The target is the antitoxin HipB from Gammaproteobacteria.

Target sequence: MVITTAKMLSHVIREFRYQGDLSQTDVAKLSGTTQARISAFENEPERTKLETLFKILAGLELELIVQPRKKSSDTARSIKEPTATYDDDEAW

Starting antibody Fv, numbered sequentially along each chain: VH: EVQLVQSGAEVKKPGSSVKVSCKASGYTFTSYRISWVRQAPGQGLEWMGEIVPSSGTTYYAQKFQGRVTITADESTSTAYMELSSLRSEDTAVYYCARTQVYLPLIIRYWGQGTLVTVSS VL: NFMLTQPHSVSESPGKTVTISCTRSSGDIGSDNVQWYQQRPGSAPTTVIYRNILRMSGVPDRFSGSIDSSSNSASLTISGLKTEDEADYYCQSADRSEYYAVFGGGTKLTVL

In silico complex, binder last:
């Protein structure tokens, strides 16, 4: 999955929270932070400190991979990551 | 409410096969995995295998490889576990369990169990 | 492959606190999530703790889970013990390299 903005990142990370059937409070417990900071990240990610972001990533067992942007067909493979295709509007 | 309802108890003879069903409700069936776990009388829990219903991909514990077949039917939201060449030591309660997709083998919900008795 | 080792049995009086340990034989306990299951006699297991520390809905807050890197173990702690807590308790984790669930041997909790 290719992520280029803070808003995209917050949507993807929230999606992992939903797939785990986790409340914001649950993520706060896993991350060693507060529910208010989880809510702020999900709603206004551009204001979130990098320290808080990495706590959230650790709590959800996620990591970031930084790589040069590709402007070829090779980028199409990352679009098919299963996490992007598993979410529908089923109750969370 | 998430529910996993299994088929009823079975009595089987050695050398035969058994197929246990697990009907899921209260969630999107293809959004989670189904594991199978058994428990012999007086013994602990033993993982048998898992299916990803959206793709049909299966994983089997090495001990059961070649004897166990796990399947899923999306249209009925039902998973199945078939164990062949039954022996007396296969007498156990067989459980289905719902596991998460993005992190392996996290069980939050269990079926009620199905007793399979293998006797001559 | 790794094993999870639990004490065979523990006992304690009503109102007291008990801790059930779950020690991982190789690799770090923090590498894979630990679940805790309660199984009353004649019943299916139910999940009480998942992802090391999270309680399932309806589980009293007197149940808590933790991990300890120094002893390479997970713990289930039950405070304010009640007679209804008498059950078998299993810890479970995953072996990601071989993709299978690893269960502890189980601990019989007796509430005297």
């Amino acid at each position: 999955m290719v992520i280029t903005t803070a808003k995209m990142l917050s949507h993807v990370i929230r999606e992992f929270r939903y797939q785990g059937d986790l409340s914001q409070t649950d993520v706060a417990k896993l991350s060693g932070t507060t529910q208010a900071r989880i809510s702020a990240f999900e709603n206004e990610p551009e204001r979130t400190k990098l320290e808080t972001l990495f706590k959230i990533l650790a709590g959800l067992e996620l990591e970031l991979i930084v790589q040069p942007r590709k402007k070829s067909s090779d980028t199409a493979r990352s679009i098919k990551e299963p996490t992007a295709t598993y979410d529908d509007d089923e109750a969370w | 409410e998430v529910q996993l309802v299994q088929s009823g108890a079975e009595v089987k003879k050695p050398g035969s096969s058994v197929k246990v069903s697990c009907k899921a409700s209260g969630y999107t069936f293809t959004s989670y995995r189904i594991s199978w776990v058994r428990q012999a009388p007086g013994q602990g829990l033993e993982w048998m295998g898992e299916i990803v219903p959206s793709s049909g991909t299966t994983y089997y514990a090495q001990k059961f490889q070649g004897r166990v077949t796990i399947t899923a039917d999306e249209s009925t939201s039902t998973a199945y576990m078939e164990l062949s060449s039954l022996r007396s030591e296969d007498t156990a309660v067989y459980y289905c369990a719902r596991t998460q997709v993005y992190l392996p083998l996290i069980i939050r919900y269990w079926g009620q169990g199905t007793l399979v008795t293998v006797s001559s | 492959n790794f094993m999870l080792t639990q004490p065979h049995s523990v006992s304690e009086s009503p109102g007291k606190t008990v801790t059930i340990s779950c020690t991982r034989s190789s690799g770090d306990i923090g590498s894979d999530n630990v679940q805790w299951y309660q199984q009353r006699p004649g019943s299916a297991p139910t999940t009480v703790i998942y992802r090391n520390i999270l309680r399932m809905s309806g589980v009293p807050d007197r149940f808590s889970g933790s991990i300890d890197s120094s002893s390479n173990s997970a713990s289930l702690t039950i405070s304010g013990l009640k007679t209804e807590d008498e059950a078998d308790y299993y810890c479970q984790s995953a072996d990601r390299s071989e993709y299978y669930a690893v269960f502890g041997g189980g601990t019989k909790l007796t509430v005297l």

All structures and binding outcomes here are computed predictions, with no measurements behind them.

If the starting design, our first template, acquires VH T28->N + VH R98->H + VH Y102->W + VL L54->F, which way does binding move? Sharply downward, the prediction says. In the template, VH R98 forms a salt bridge with target D21, VH Y102 lies against target F16 and Q19, and VL L54 rests on target D26, K29 and L30. The variant has no reliable placement, so lost charge and added bulk are only plausible causes.

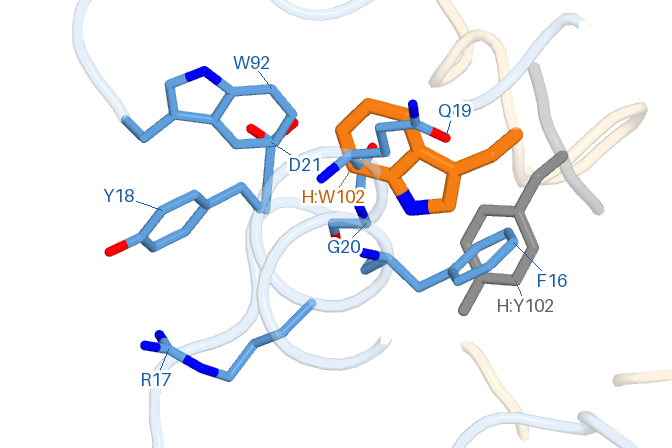
VH Y102->W overlaid on the template's pose near target F16 and Q19, with the old side chain gray, the new one orange and target residues blue. The close-ups each come from a single predicted structure, whose polar contacts are dashed; the text counts only contacts that most of the models share.

Would VH S31->A + VH Y32->E + VH R98->P + VH R108->S make a stronger or weaker binder? A far weaker one, as modelled. VH Y32, R98 and R108 all bond to target D21. The edits remove both positive charges and introduce a negative one, which probably suits that aspartate poorly, though no dependable structure confirms it.

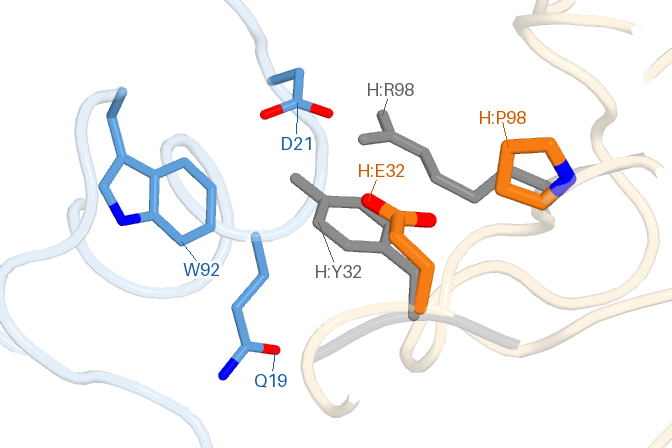
VH Y32->E + VH R98->P overlaid on the template's pose near target Q19 and D21.

Does binding rise after VL D28->N + VL Y50->L? Yes, predicted binding rises, and this variant becomes the template. The framework residue VL Y50 only grazes target D21, L22 and D26, and neither new residue makes a lasting contact. VH R108 now packs against target D21, so removing the ring may let the interface settle, but the two edits cannot be separated.

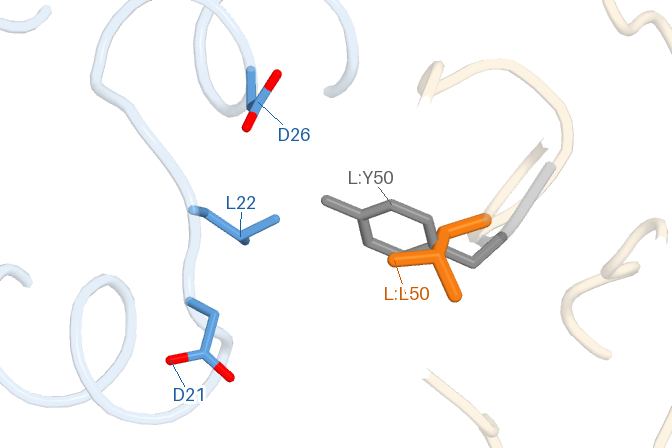
VL Y50->L beside target D21, L22 and D26.

In what direction, if any, would VL R51->Y + VL I53->V move binding? Downward, by prediction. VL R51 pairs with target E61, hydrogen-bonds to the target G59 backbone and leans on target L30. Tyrosine trades all this for packing against target L22. Valine at VL 53 gains a backbone hydrogen bond to target K29 but loses L30. The lost salt bridge and reduced packing are likely costs.

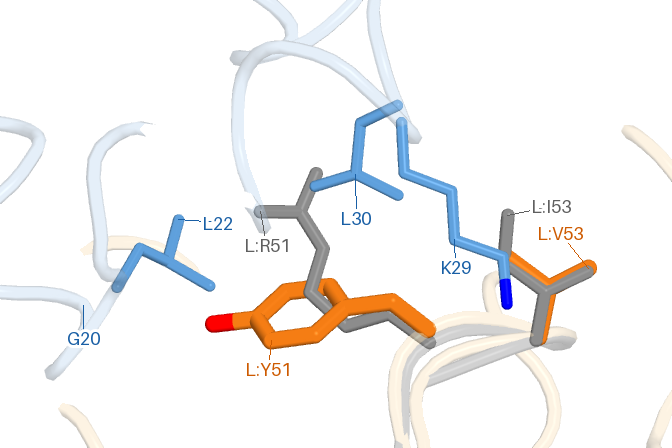
VL R51->Y + VL I53->V beside target L22, K29 and L30.

What would you expect VH V101->T + VH Y109->F to do to binding? They are predicted to strengthen it, and both enter the template. Threonine is close to valine in shape but adds a hydroxyl, and it hydrogen-bonds to target Q19, while VH F109 just brushes target D21. These gains may offset losses elsewhere: the VH Y32 hydrogen bond and VH R108 salt bridge to target D21, and that arginine's bond to the target G20 backbone.

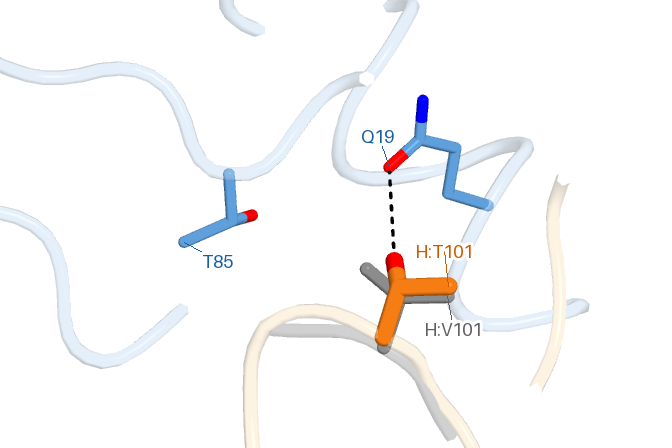
VH V101->T beside target Q19 and T85.

Consider VH Y102->L + VH R108->F + VL N33->S + VL L54->F. Does it raise, lower or preserve binding? It greatly lowers computed binding. The edits disturb hydrogen bonds from VH Y102 to the target L60 backbone, VH R108 to the target D21 backbone and VL N33 to target E61, along with VL L54's packing. Without a trustworthy complex, none can be singled out.

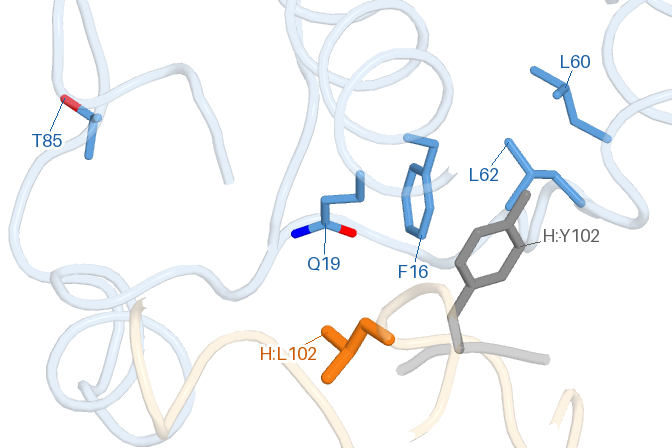
VH Y102->L among target F16, L60 and L62.

Suppose the template acquires VH R108->L + VL E98->R. Which way does binding go? The prediction points downward. Leucine loses the arginine's hydrogen bond to the target D21 backbone and scarcely reaches that residue. VL 98 has no stable contact before or after, although its charge reversal could act indirectly. Either edit may be responsible.

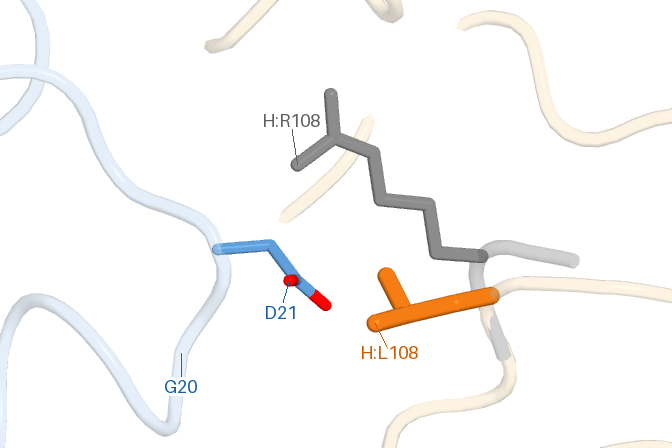
VH R108->L beside target G20 and D21.

With VH S31->D + VL R96->W, would you call the binder stronger or weaker? Much weaker, as computed. VL R96 forms a salt bridge with target E61 that neutral, bulky tryptophan cannot reproduce. That is the likelier cause, since VH S31 has no regular partner, but the variant's position on the target is uncertain.

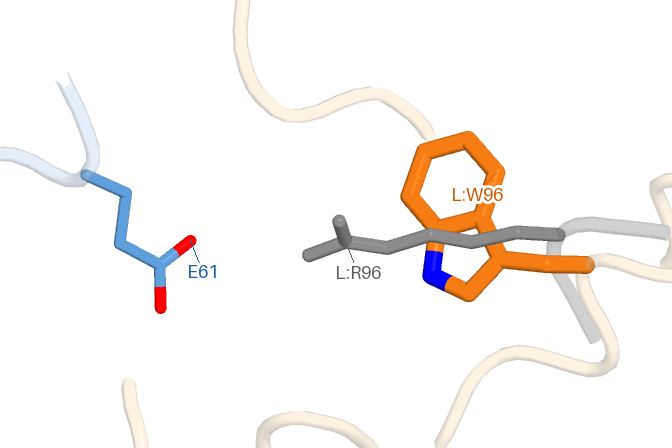
VL R96->W beside target E61.

Does binding increase after VL I53->Q + VL L54->K? No, it is predicted to fall steeply. Both original side chains cover target K29 and L30, and VL L54 also reaches target D26. Polar replacements presumably suit the leucine and the lysine's hydrocarbon stem less well, and VL K54 could repel target K29. No clear binding mode emerges to check this.

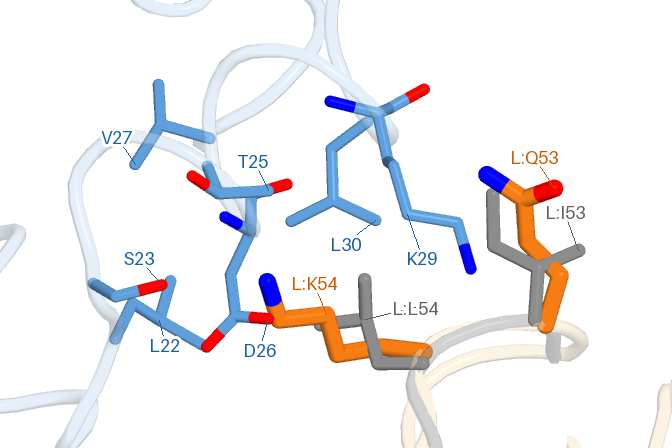
VL I53->Q + VL L54->K overlaid on the template's pose near target D26, K29 and L30.

Where, if anywhere, would VL R51->N + VL L54->G move binding? Far downward in the prediction, with no convincing placement. Asparagine lacks the charge and reach that VL R51 offers target E61, and glycine has no side chain to lay against the target helix at D26, K29 and L30. Both losses plausibly contribute.

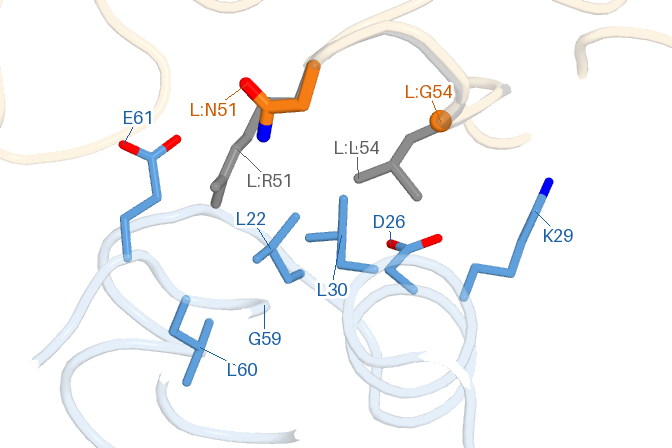
VL R51->N + VL L54->G overlaid on the template's pose near target L30, G59 and E61.

What, if anything, should VH T30->S + VH R108->K + VL N28->D + VL D32->N do to binding? The expected effect is to weaken it. Lysine keeps the arginine's packing against target D21 and its hydrogen bond to that backbone, while the other three positions never engage the target consistently. The contacts do not explain this result.

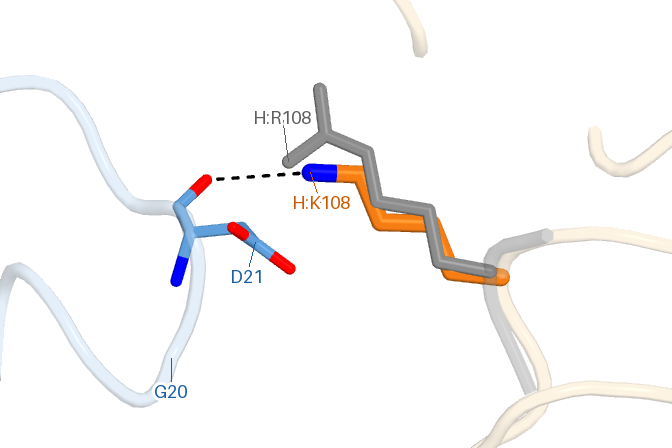
VH R108->K beside target G20 and D21.

Take VH T101->S + VH F109->N + VL N33->G + VL R96->Y. Is binding raised, lowered or preserved? Predicted binding is lowered substantially. VL N33 and VL R96 both hold target E61, so this trial removes a hydrogen-bonding side chain and a positive charge from one site. The complex is too uncertain to separate that from the VH edits near target Q19 and D21.

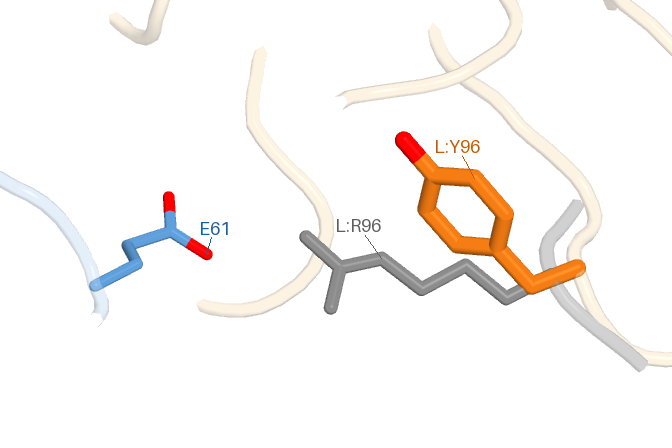
VL R96->Y overlaid on the template's pose near target E61.

If the template takes on VH T30->S + VH Y32->W + VH T101->I + VL I53->F, which way does binding move? Sharply downward, as modelled. VH W32 spreads over target Q19, G20 and D21, and VH I101 touches target Q19, but both positions lose their hydrogen bonds to that glutamine. VL F53 keeps target L30 and loses K29. Added packing apparently cannot compensate, even with VH R108 regaining its salt bridge to target D21.

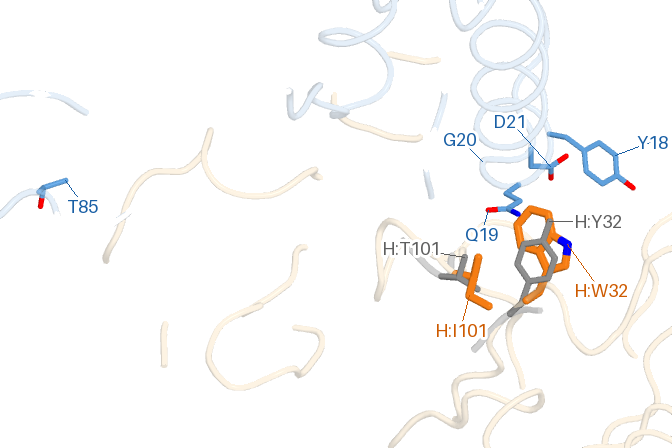
VH Y32->W + VH T101->I beside target Q19, G20 and D21.

Would VH T30->D + VH Y102->F give a stronger or weaker binder? A far weaker one is predicted. Phenylalanine retains target F16 but loses target L62 and the hydrogen bond to the target L60 backbone, and VH R108 stops packing against target D21. This suggests that the tyrosine hydroxyl anchors the ring, though VH D30 adds a charge that could matter without direct contact.

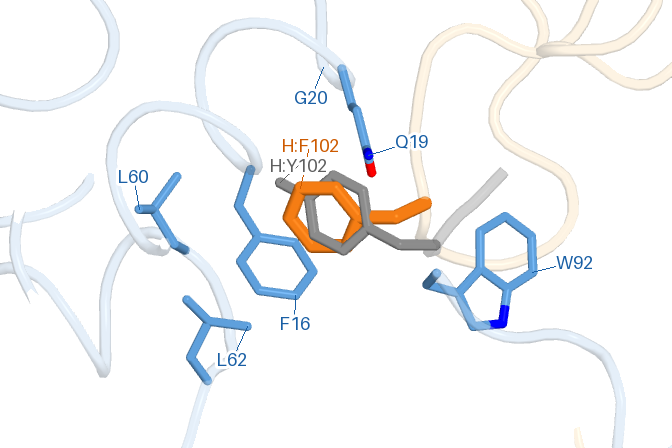
VH Y102->F among target F16, L60 and L62.

Does binding rise after VH T101->V + VL L50->Y? No, computed binding falls. Both edits restore starting residues: valine gives up the hydrogen bond to target Q19, and tyrosine merely skims target D26. VH Y32 regains target D21, but VH Y102 shifts from target L62 to Q19 and VH R108 loses its packing. The result supports the earlier substitutions as a pair.

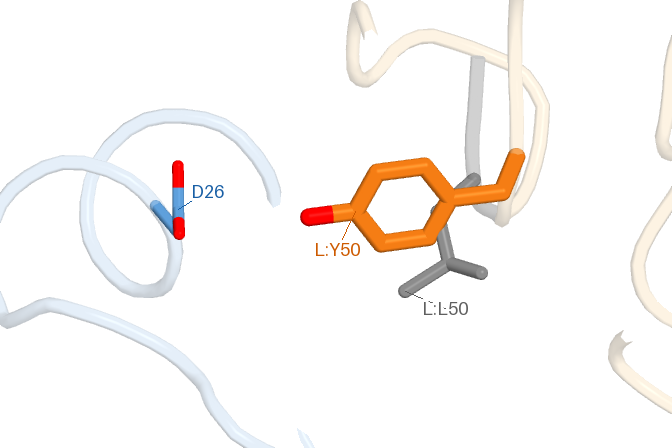
VL L50->Y beside target D26.

In what direction, if any, would VH V52->E + VH T58->A + VH T99->S + VH R108->L move binding? Upward, by prediction, and all four join the template. The first three positions make no persistent contact. VH L108 gives up the backbone hydrogen bond but packs against target D21, while VH Q100 gains a hydrogen bond to that aspartate. The same leucine fares worse alongside VL E98->R, so the accompanying edits seem to matter, and leucine alone cannot take the credit.

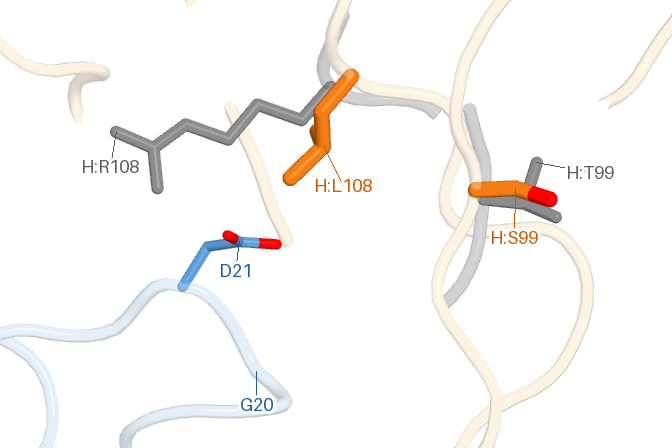
VH T99->S + VH R108->L beside target G20 and D21.

This variant is the best overall, with far better predicted binding than the start. It carries VH V52->E + VH T58->A + VH T99->S + VH V101->T + VH R108->L + VH Y109->F + VL D28->N + VL Y50->L.

Final sequence: VH: EVQLVQSGAEVKKPGSSVKVSCKASGYTFTSYRISWVRQAPGQGLEWMGEIEPSSGTAYYAQKFQGRVTITADESTSTAYMELSSLRSEDTAVYYCARSQTYLPLIILFWGQGTLVTVSS VL: NFMLTQPHSVSESPGKTVTISCTRSSGNIGSDNVQWYQQRPGSAPTTVILRNILRMSGVPDRFSGSIDSSSNSASLTISGLKTEDEADYYCQSADRSEYYAVFGGGTKLTVL

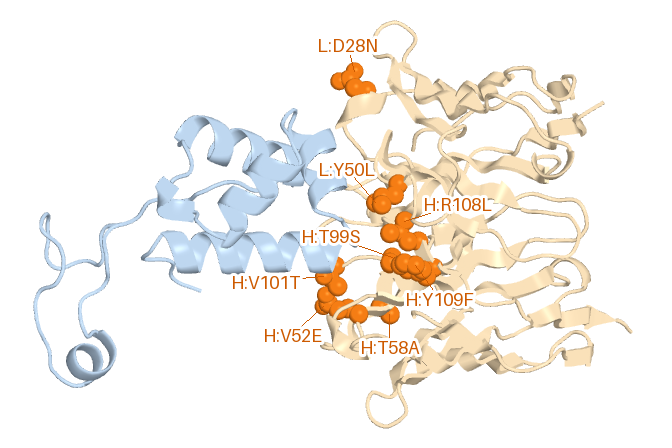
The whole final complex, with the target pale blue, the binder pale orange and side chains that differ from the start as orange spheres.

The predictions favor a binder that meets two target acids with positive charges and hydrogen bonds: VH R98 and Q100 for target D21, and VL R51, R96 and N33 for target E61. They favor tyrosine at VH 102, packing against target F16 and L62 while bonding to the L60 backbone, and aliphatic side chains at VL 53 and 54 against target K29 and L30.

Around this core, the better designs keep VH Y32 near target Q19 and include VL L50 and VH T101, although the threonine's bond to target Q19 is not evident in the final complex. VH 108 need not be charged in every setting. Since the edits come in groups, these preferences remain inferences, but the predictions argue against stripping the acids of their core partners, removing the VH Y102 hydroxyl, or putting polar, aromatic or very small residues at VL 53 and 54.